# A nanobody against a DUF1934 protein, mutation by mutation

The starting design was a 115-residue nanobody, set against a DUF1934 domain-containing protein from a Halanaerobiaceae bacterium. Its CDR1 loop lay along a mostly polar strand edge, CDR2 and the neighboring framework rested on an aromatic patch, and CDR3 reached in among leucines and polar side chains on the target's sheet.

Target sequence: MKRKIALSIRNEQDFGQDNTDLLEYKTVAFLYKKNEQYYILYPDENYNGARTYIKIQPEEESIIIYRYEPELQQSFRSGRTTTGRLETPYGIFNLEIDTRSLEIDLDKGELVLRYRLYLEGKYICLNYLKISWDIL

Starting nanobody: QVQLQESGGGLVQPGGSLRLSCAASGSIVSNYIMGWYRQPPGKQREWVATIPQDGTLYYADSVKGRFAISRDNAKNTVYLQMNDLKPEDTAVYYCNADSLYVDSWGQGTQVTVSS

The two are predicted to dock like this:
Amino acid sequence: MKRKIALSIRNEQDFGQDNTDLLEYKTVAFLYKKNEQYYILYPDENYNGARTYIKIQPEEESIIIYRYEPELQQSFRSGRTTTGRLETPYGIFNLEIDTRSLEIDLDKGELVLRYRLYLEGKYICLNYLKISWDIL
Amino acid sequence: QVQLQESGGGLVQPGGSLRLSCAASGSIVSNYIMGWYRQPPGKQREWVATIPQDGTLYYADSVKGRFAISRDNAKNTVYLQMNDLKPEDTAVYYCNADSLYVDSWGQGTQVTVSS
Repeated sequence: MKRKIALSIRNEQDFGQDNTDLLEYKTVAFLYKKNEQYYILYPDENYNGARTYIKIQPEEESIIIYRYEPELQQSFRSGRTTTGRLETPYGIFNLEIDTRSLEIDLDKGELVLRYRLYLEGKYICLNYLKISWDIL
Repeated sequence: QVQLQESGGGLVQPGGSLRLSCAASGSIVSNYIMGWYRQPPGKQREWVATIPQDGTLYYADSVKGRFAISRDNAKNTVYLQMNDLKPEDTAVYYCNADSLYVDSWGQGTQVTVSS
């Protein structure tokens, strides 16, 4: 089952010391279910429309966000630190993601995550990420 | 959101030097992976140099030993010192700030190395 959706993404990056960035955009995306998991396929408008998916595993309280090129892989598990990766022109960097909270509401069409992000072991920022959608 | 403005480009003879500046506003350069890229005439944009948040320096092989990237946090500015310039260094040079989620670019500054 594949459905066209209006996807909204809002990510607030808190670097500390009153230094925050807000990323916010809307795009047309597709929501589908495969093997009891939910997928949102969309273009990442901040990276020239790069193919990106969100994998939602409600039973495992887990989310994966994957951008194909340049590769960015982020895994989120409630209350856990997981690993990821970032492709750069000078190599692959390792990410660590400390998920402080993760809320999945498929009926409402909403994901809300708070997580700390580390790059090559260095703490970068606290993220408040809200992903929401409406069936079109 | 971070905004970037390059300056310091121009016309220079082979063997000469230029210093490019990338002034940032709206955010602090040390929060980003900061980099320089260039687009030679008729070619795709290519990576030149990077200074991530931790200050480690990375260079493309074609510029190692001739170019130096640096960051001045007090001025919220990233620099590219270009020495021993060659005709093949002719390009529009772009500053980049990468937060892993957003990829911000300046407008570019032209560097021309004439023979």

All structures and binding outcomes here were computed rather than measured. Numbering runs sequentially along each chain, not by an antibody scheme. Every mutation was made in the nanobody, and each design was compared with the parent sequence, the best one up to that point.

## CDR1 and CDR2

The first design was G26N + Y32A. G26 only grazed target D21, while Y32 hydrogen-bonded to it. Predicted affinity was lower than the parent's. A32 had no steady contact, N26 merely brushed target L23, and the pose shifted, costing CDR3 its hydrogen bonds to target Y47 and R67. Losing the tyrosine may have loosened the loop's footing.

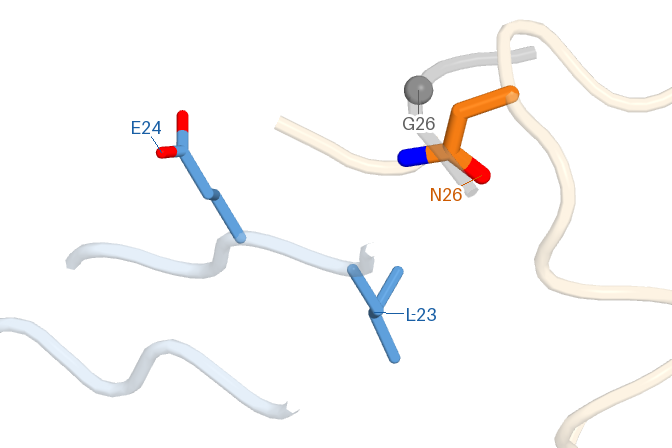
G26N near target L23 and E24, with the old binder overlaid on the new pose; close-ups show old side chains in gray, new ones in orange and target residues in blue. Dashes in these pictures mark polar contacts in a single prediction; the description keeps to bonds found in a majority of the models.

N31H + Y32F changed that tyrosine along with N31, which lay against target F15 and hydrogen-bonded to N19. The pair had no appreciable effect on predicted binding. F32 hardly reached target D21, but H31 bonded to it while contacting F15 and N19, perhaps covering for the missing hydroxyl.

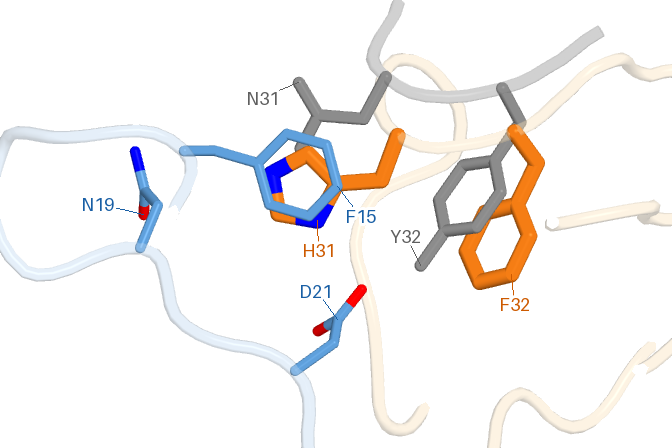
N31H + Y32F beside target F15, N19 and D21.

Y58F removed the hydroxyl from a CDR2 ring resting on target Y90 and F93. This left the nanobody a weaker binder in the model. F58 kept both partners, so the contacts don't explain the loss.

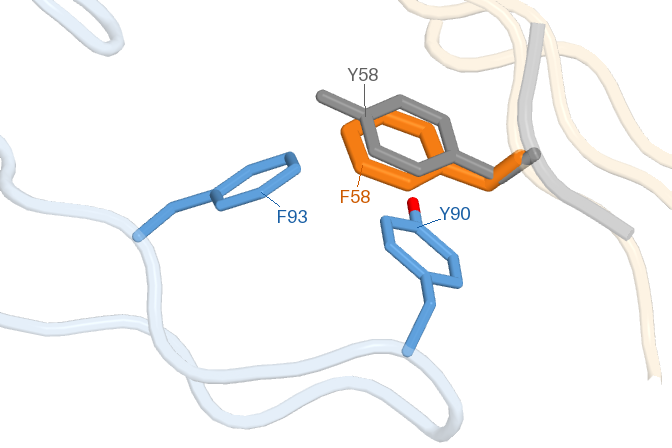
Y58F with target Y90 and F93.

Y32H + D54N altered the hydrogen-bond donor to target D21 and an aspartate at the fringe of target K122. We'd expect much weaker binding from this design. It had no reliable pose, so neither mutation could be singled out.

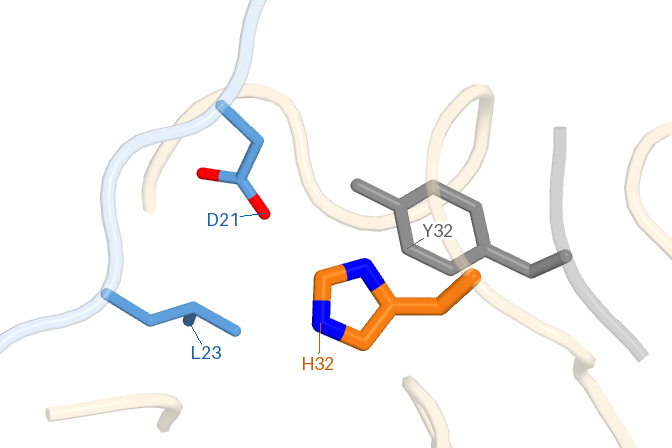
Y32H near target D21 and L23.

I28R replaced a CDR1 side chain that just skimmed target N19. Relative to the parent, it was predicted to favor complex formation. R28 settled against N19, and a long, polar side chain probably suited this aspartate-rich edge better than isoleucine. I28R became the parent sequence.

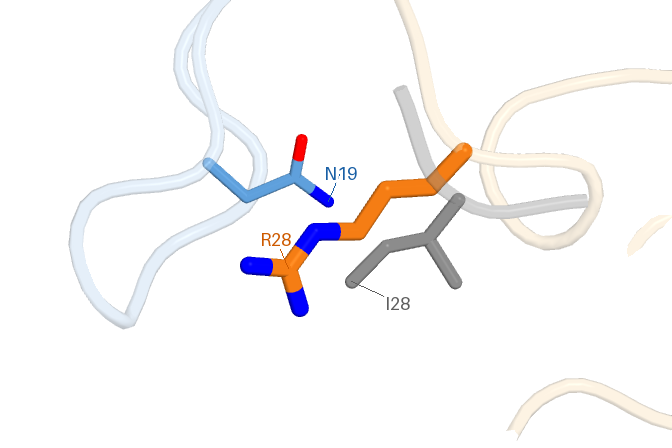
I28R beside target N19.

## The tyrosines across the three loops

Y58R + Y101L changed the ring on target Y90 and F93, plus a CDR3 tyrosine that sat among target L23, L72 and L117 and hydrogen-bonded to Q74 and Y115. Modelled affinity fell. R58 formed a salt bridge with target E120 and a bond to the I92 backbone, but left Y90. L101 touched only target N11, and the framework lost target P89. Leucine's inability to make the old hydrogen bonds may have contributed.

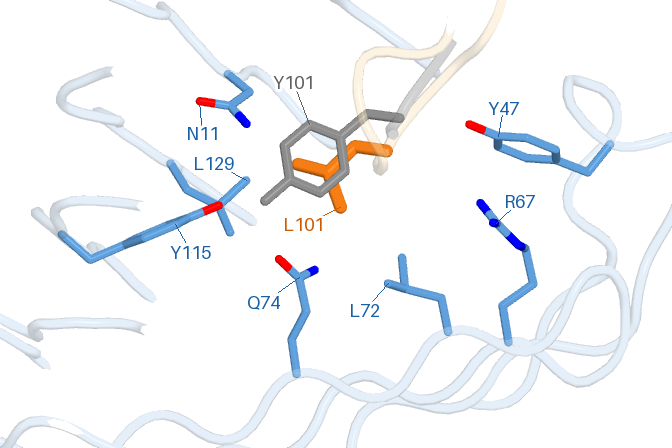
Y101L amid target N11, L72, Q74 and Y115.

Y32E + Y58T replaced the tyrosines facing target D21 and the Y90/F93 patch. The pair sharply weakened predicted binding, and no dependable pose emerged. Glutamate could have repelled target D21, while threonine offered little surface to the aromatics.

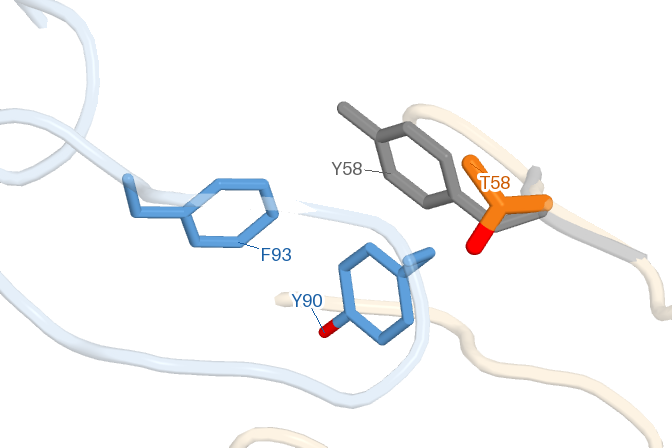
Y58T, overlaid on the earlier pose, with target Y90 and F93.

N31G + Y58E removed the side chain contacting target F15 and N19 and put an acid in place of the ring on Y90 and F93. Swapping these in gave a weaker predicted binder. It docked differently, with E58 paired to target K55 and the G31 backbone bonded to target R51. Giving up two footholds together plausibly unseated it.

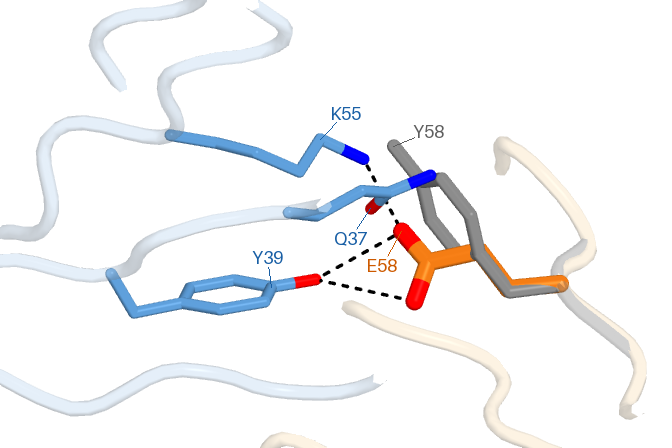
Y58E near target Q37, Y39 and K55, with the old binder overlaid on the new pose.

Y32R + Y101R changed the tyrosine bonded to target D21 and the one bonded to target Q74 and Y115. Here we'd expect stronger binding than the parent's. R32 made a salt bridge with target D21 and a hydrogen bond to Q13. R101 kept the bonds to target Q74 and Y115 and added N11. Arginine's reach and multiple donors seemed to suit both sites, though neither mutation was tried alone. Both were carried forward.

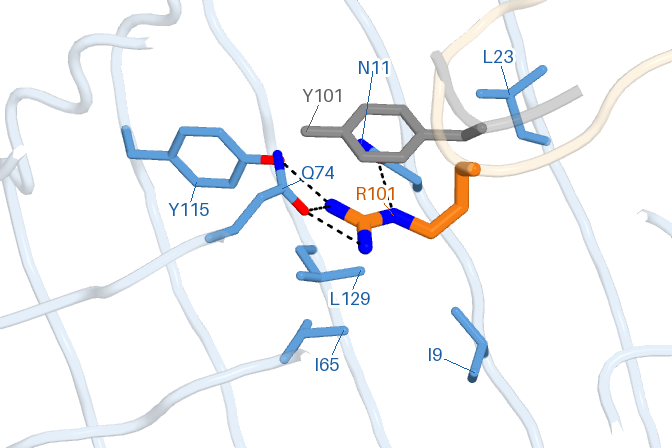
Y101R among target N11, L23, Q74 and Y115.

## CDR3 and the CDR2 tip

Q53H + D103N involved a glutamine lying on target I124 and an aspartate against target Y47. The pair appeared to favor the modelled complex. H53 stayed on target I124, and N103 contacted N46 as well as Y47. Shedding a negative charge near target D44 might have helped, but the contacts gave no clear answer. This design became the parent sequence.

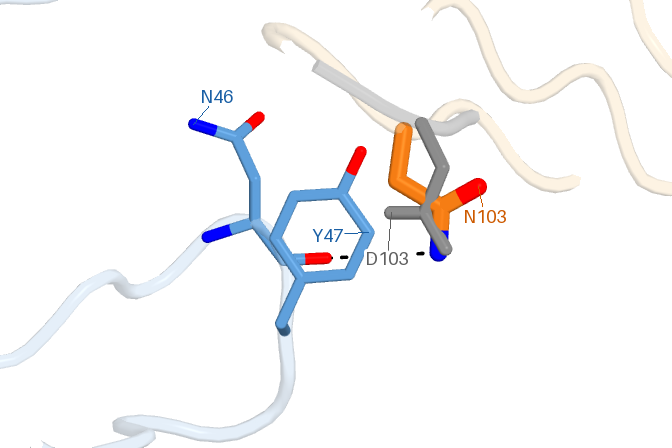
D103N beside target N46 and Y47.

H53P + R101Y changed the histidine on target I124 and the arginine bonded to target N11, Q74 and Y115. Predicted affinity was far lower. P53 touched target L119 and I124, while Y101 held Q74 and Y115 but lost N11. That loss, or proline's constraint on the CDR2 backbone, could have been responsible.

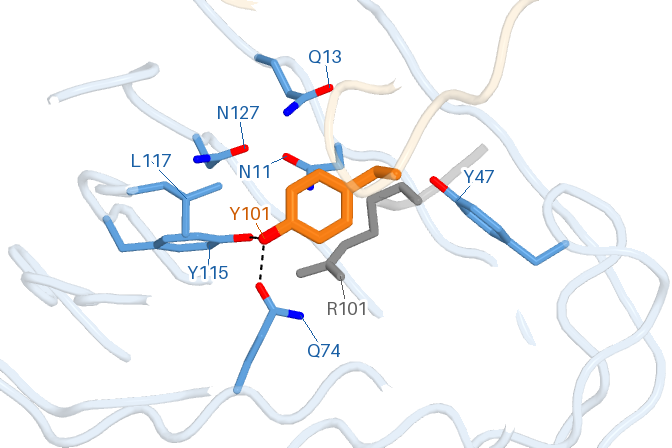
R101Y with target N11, Q13, Q74 and Y115.

D98Y enlarged a residue that touched and hydrogen-bonded to target Y47. It made little difference to computed binding. Y98 spread over target Y47, P70, L86 and E87 and bonded to the E87 backbone, but other residues lost contacts with target L23 and F93. The gains and losses may have cancelled, and the parent stayed.

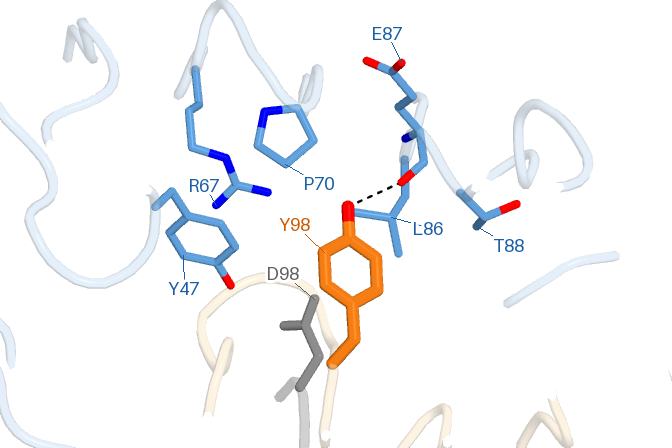
D98Y with target Y47, P70, L86 and E87.

## The strand edge and the leucine patch

S27Q lengthened a serine that hydrogen-bonded to target D21. The result was an equally good binder, by prediction. Q27 lay against target D21 and bonded to the L22 backbone, apparently trading one polar contact for another.

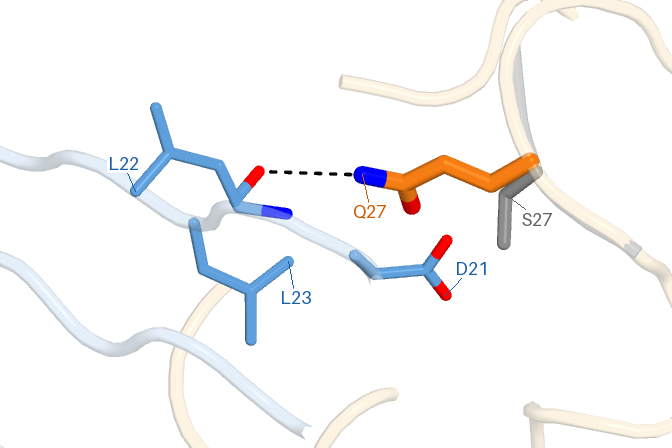
S27Q beside target D21, L22 and L23.

R28T + L100M changed the arginine on target N19 and a leucine that touched target L86 and bonded to Y47 through its backbone. We'd expect this design to bind far more weakly. M100 reached further, to target L72, L95 and L117, and T28 bonded to target N19. However, N31 lost its hold on target F15, N19 and D21, so disruption of CDR1 may have outweighed the extra packing.

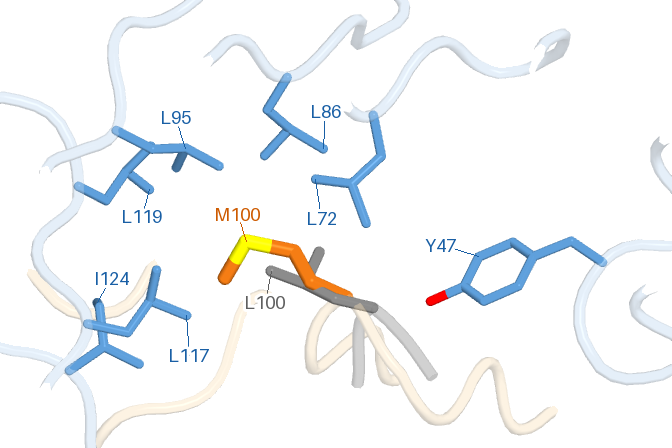
L100M among target L72, L86, L95 and L117.

S27F + L100I altered the serine bonded to target D21 and the same leucine on target L86. Predicted complex formation was essentially unaffected. F27 scarcely met target D21, while I100 touched L72 and L86 and made backbone bonds to Y47 and R67. The serine's bond therefore looked dispensable, at least in this pairing.

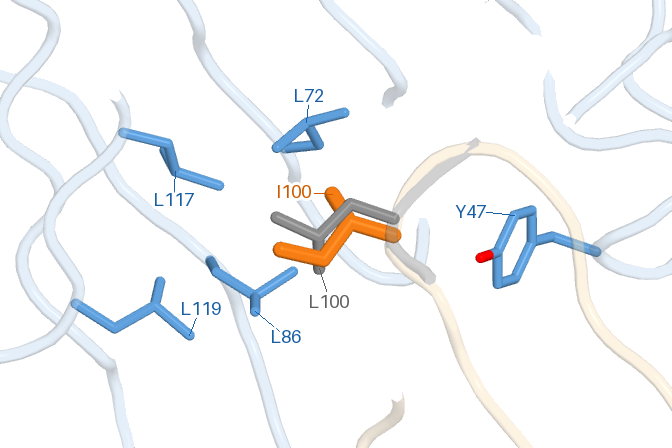
L100I with target Y47, L72 and L86.

N31Y + R32V replaced an asparagine that touched target F15 and bonded to N19 and D21, along with the arginine that engaged target Q13 and D21. Computed affinity dropped steeply. Both new side chains leaned on target F15, and even S27 let go of D21. Nonpolar contact was apparently a poor substitute for the polar network.

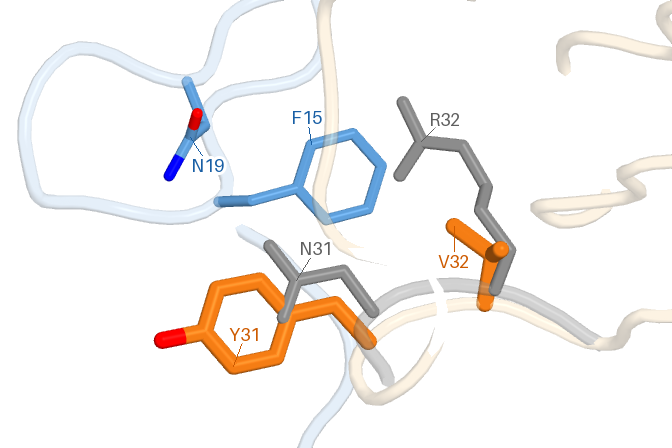
N31Y + R32V near target F15 and N19, with the old binder overlaid on the new pose.

## The CDR3 center and the aromatic patch

R101Y + V102I changed the arginine bonded to target N11, Q74 and Y115 and a valine on target L23. The pair left predicted binding about level. Y101 retained target Q74 and Y115 and packed against L23 and L72, while I102 added target N46. Tyrosine could evidently serve here, which cast suspicion on the proline in H53P + R101Y, although I102 may have compensated.

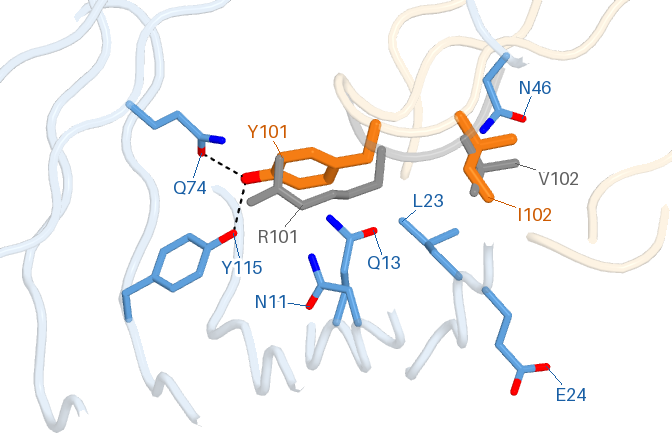
R101Y + V102I with target L23, N46, Q74 and Y115.

P52L + Y58H changed a proline on target F93 and the tyrosine spanning Y90 and F93. Swapping them in left a comparable binder in the model. L52 kept target F93 and H58 kept Y90. Given the Y58F result, a ring bearing a polar group may be what suits position 58.

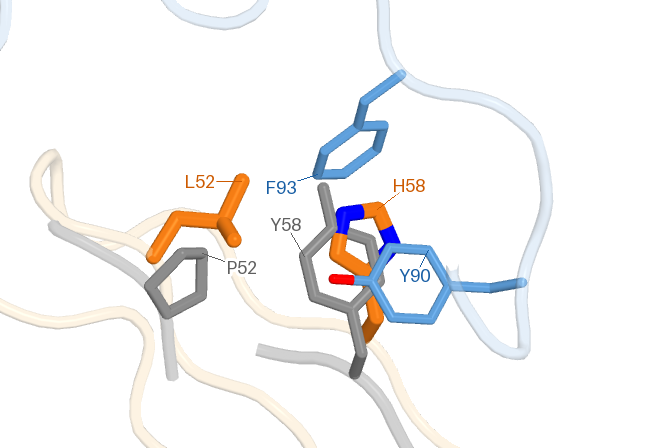
P52L + Y58H with target Y90 and F93.

## The whole interface

The best design overall was I28R + Y32R + Q53H + Y101R + D103N, with far better predicted binding than the start and a confidently modelled interface.

Final nanobody: QVQLQESGGGLVQPGGSLRLSCAASGSRVSNRIMGWYRQPPGKQREWVATIPHDGTLYYADSVKGRFAISRDNAKNTVYLQMNDLKPEDTAVYYCNADSLRVNSWGQGTQVTVSS

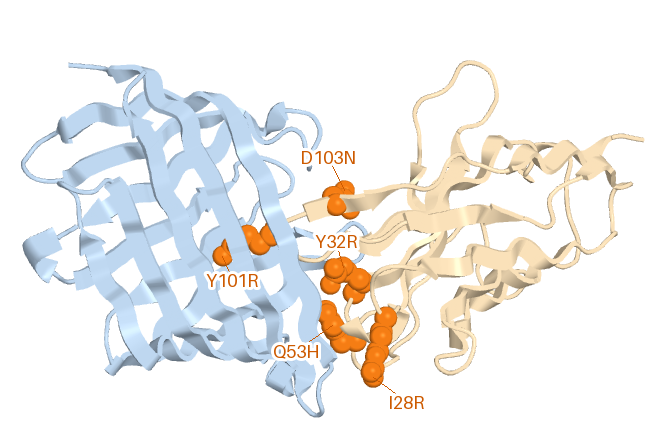
The final complex, with the target in pale blue, the nanobody in pale orange and side chains that differ from the start as orange spheres.

Along the target's Q13, N19 and D21 edge, the predictions favor polar and positive CDR1 side chains: arginine at 28 and 32, and a hydrogen-bond donor at 31. Position 27 is more forgiving. Designs with a small, acidic or histidine side chain at 32 fared poorly, though each carried a second mutation.

In CDR3, they favor a long donor at 101, arginine or tyrosine, that reaches target Q74 and Y115. Leucine or isoleucine at 100 suits target L86, and a small hydrophobe at 102 suits target L23. On the aromatic patch, they favor keeping the nanobody's W47 against target P89 and Y90, with tyrosine or possibly histidine at 58. Histidine at 53 and asparagine at 103 are supported only as a pair.

The predictions argue against phenylalanine at 58, probably against proline at 53, and against giving up CDR1's polar contacts for more hydrophobic packing.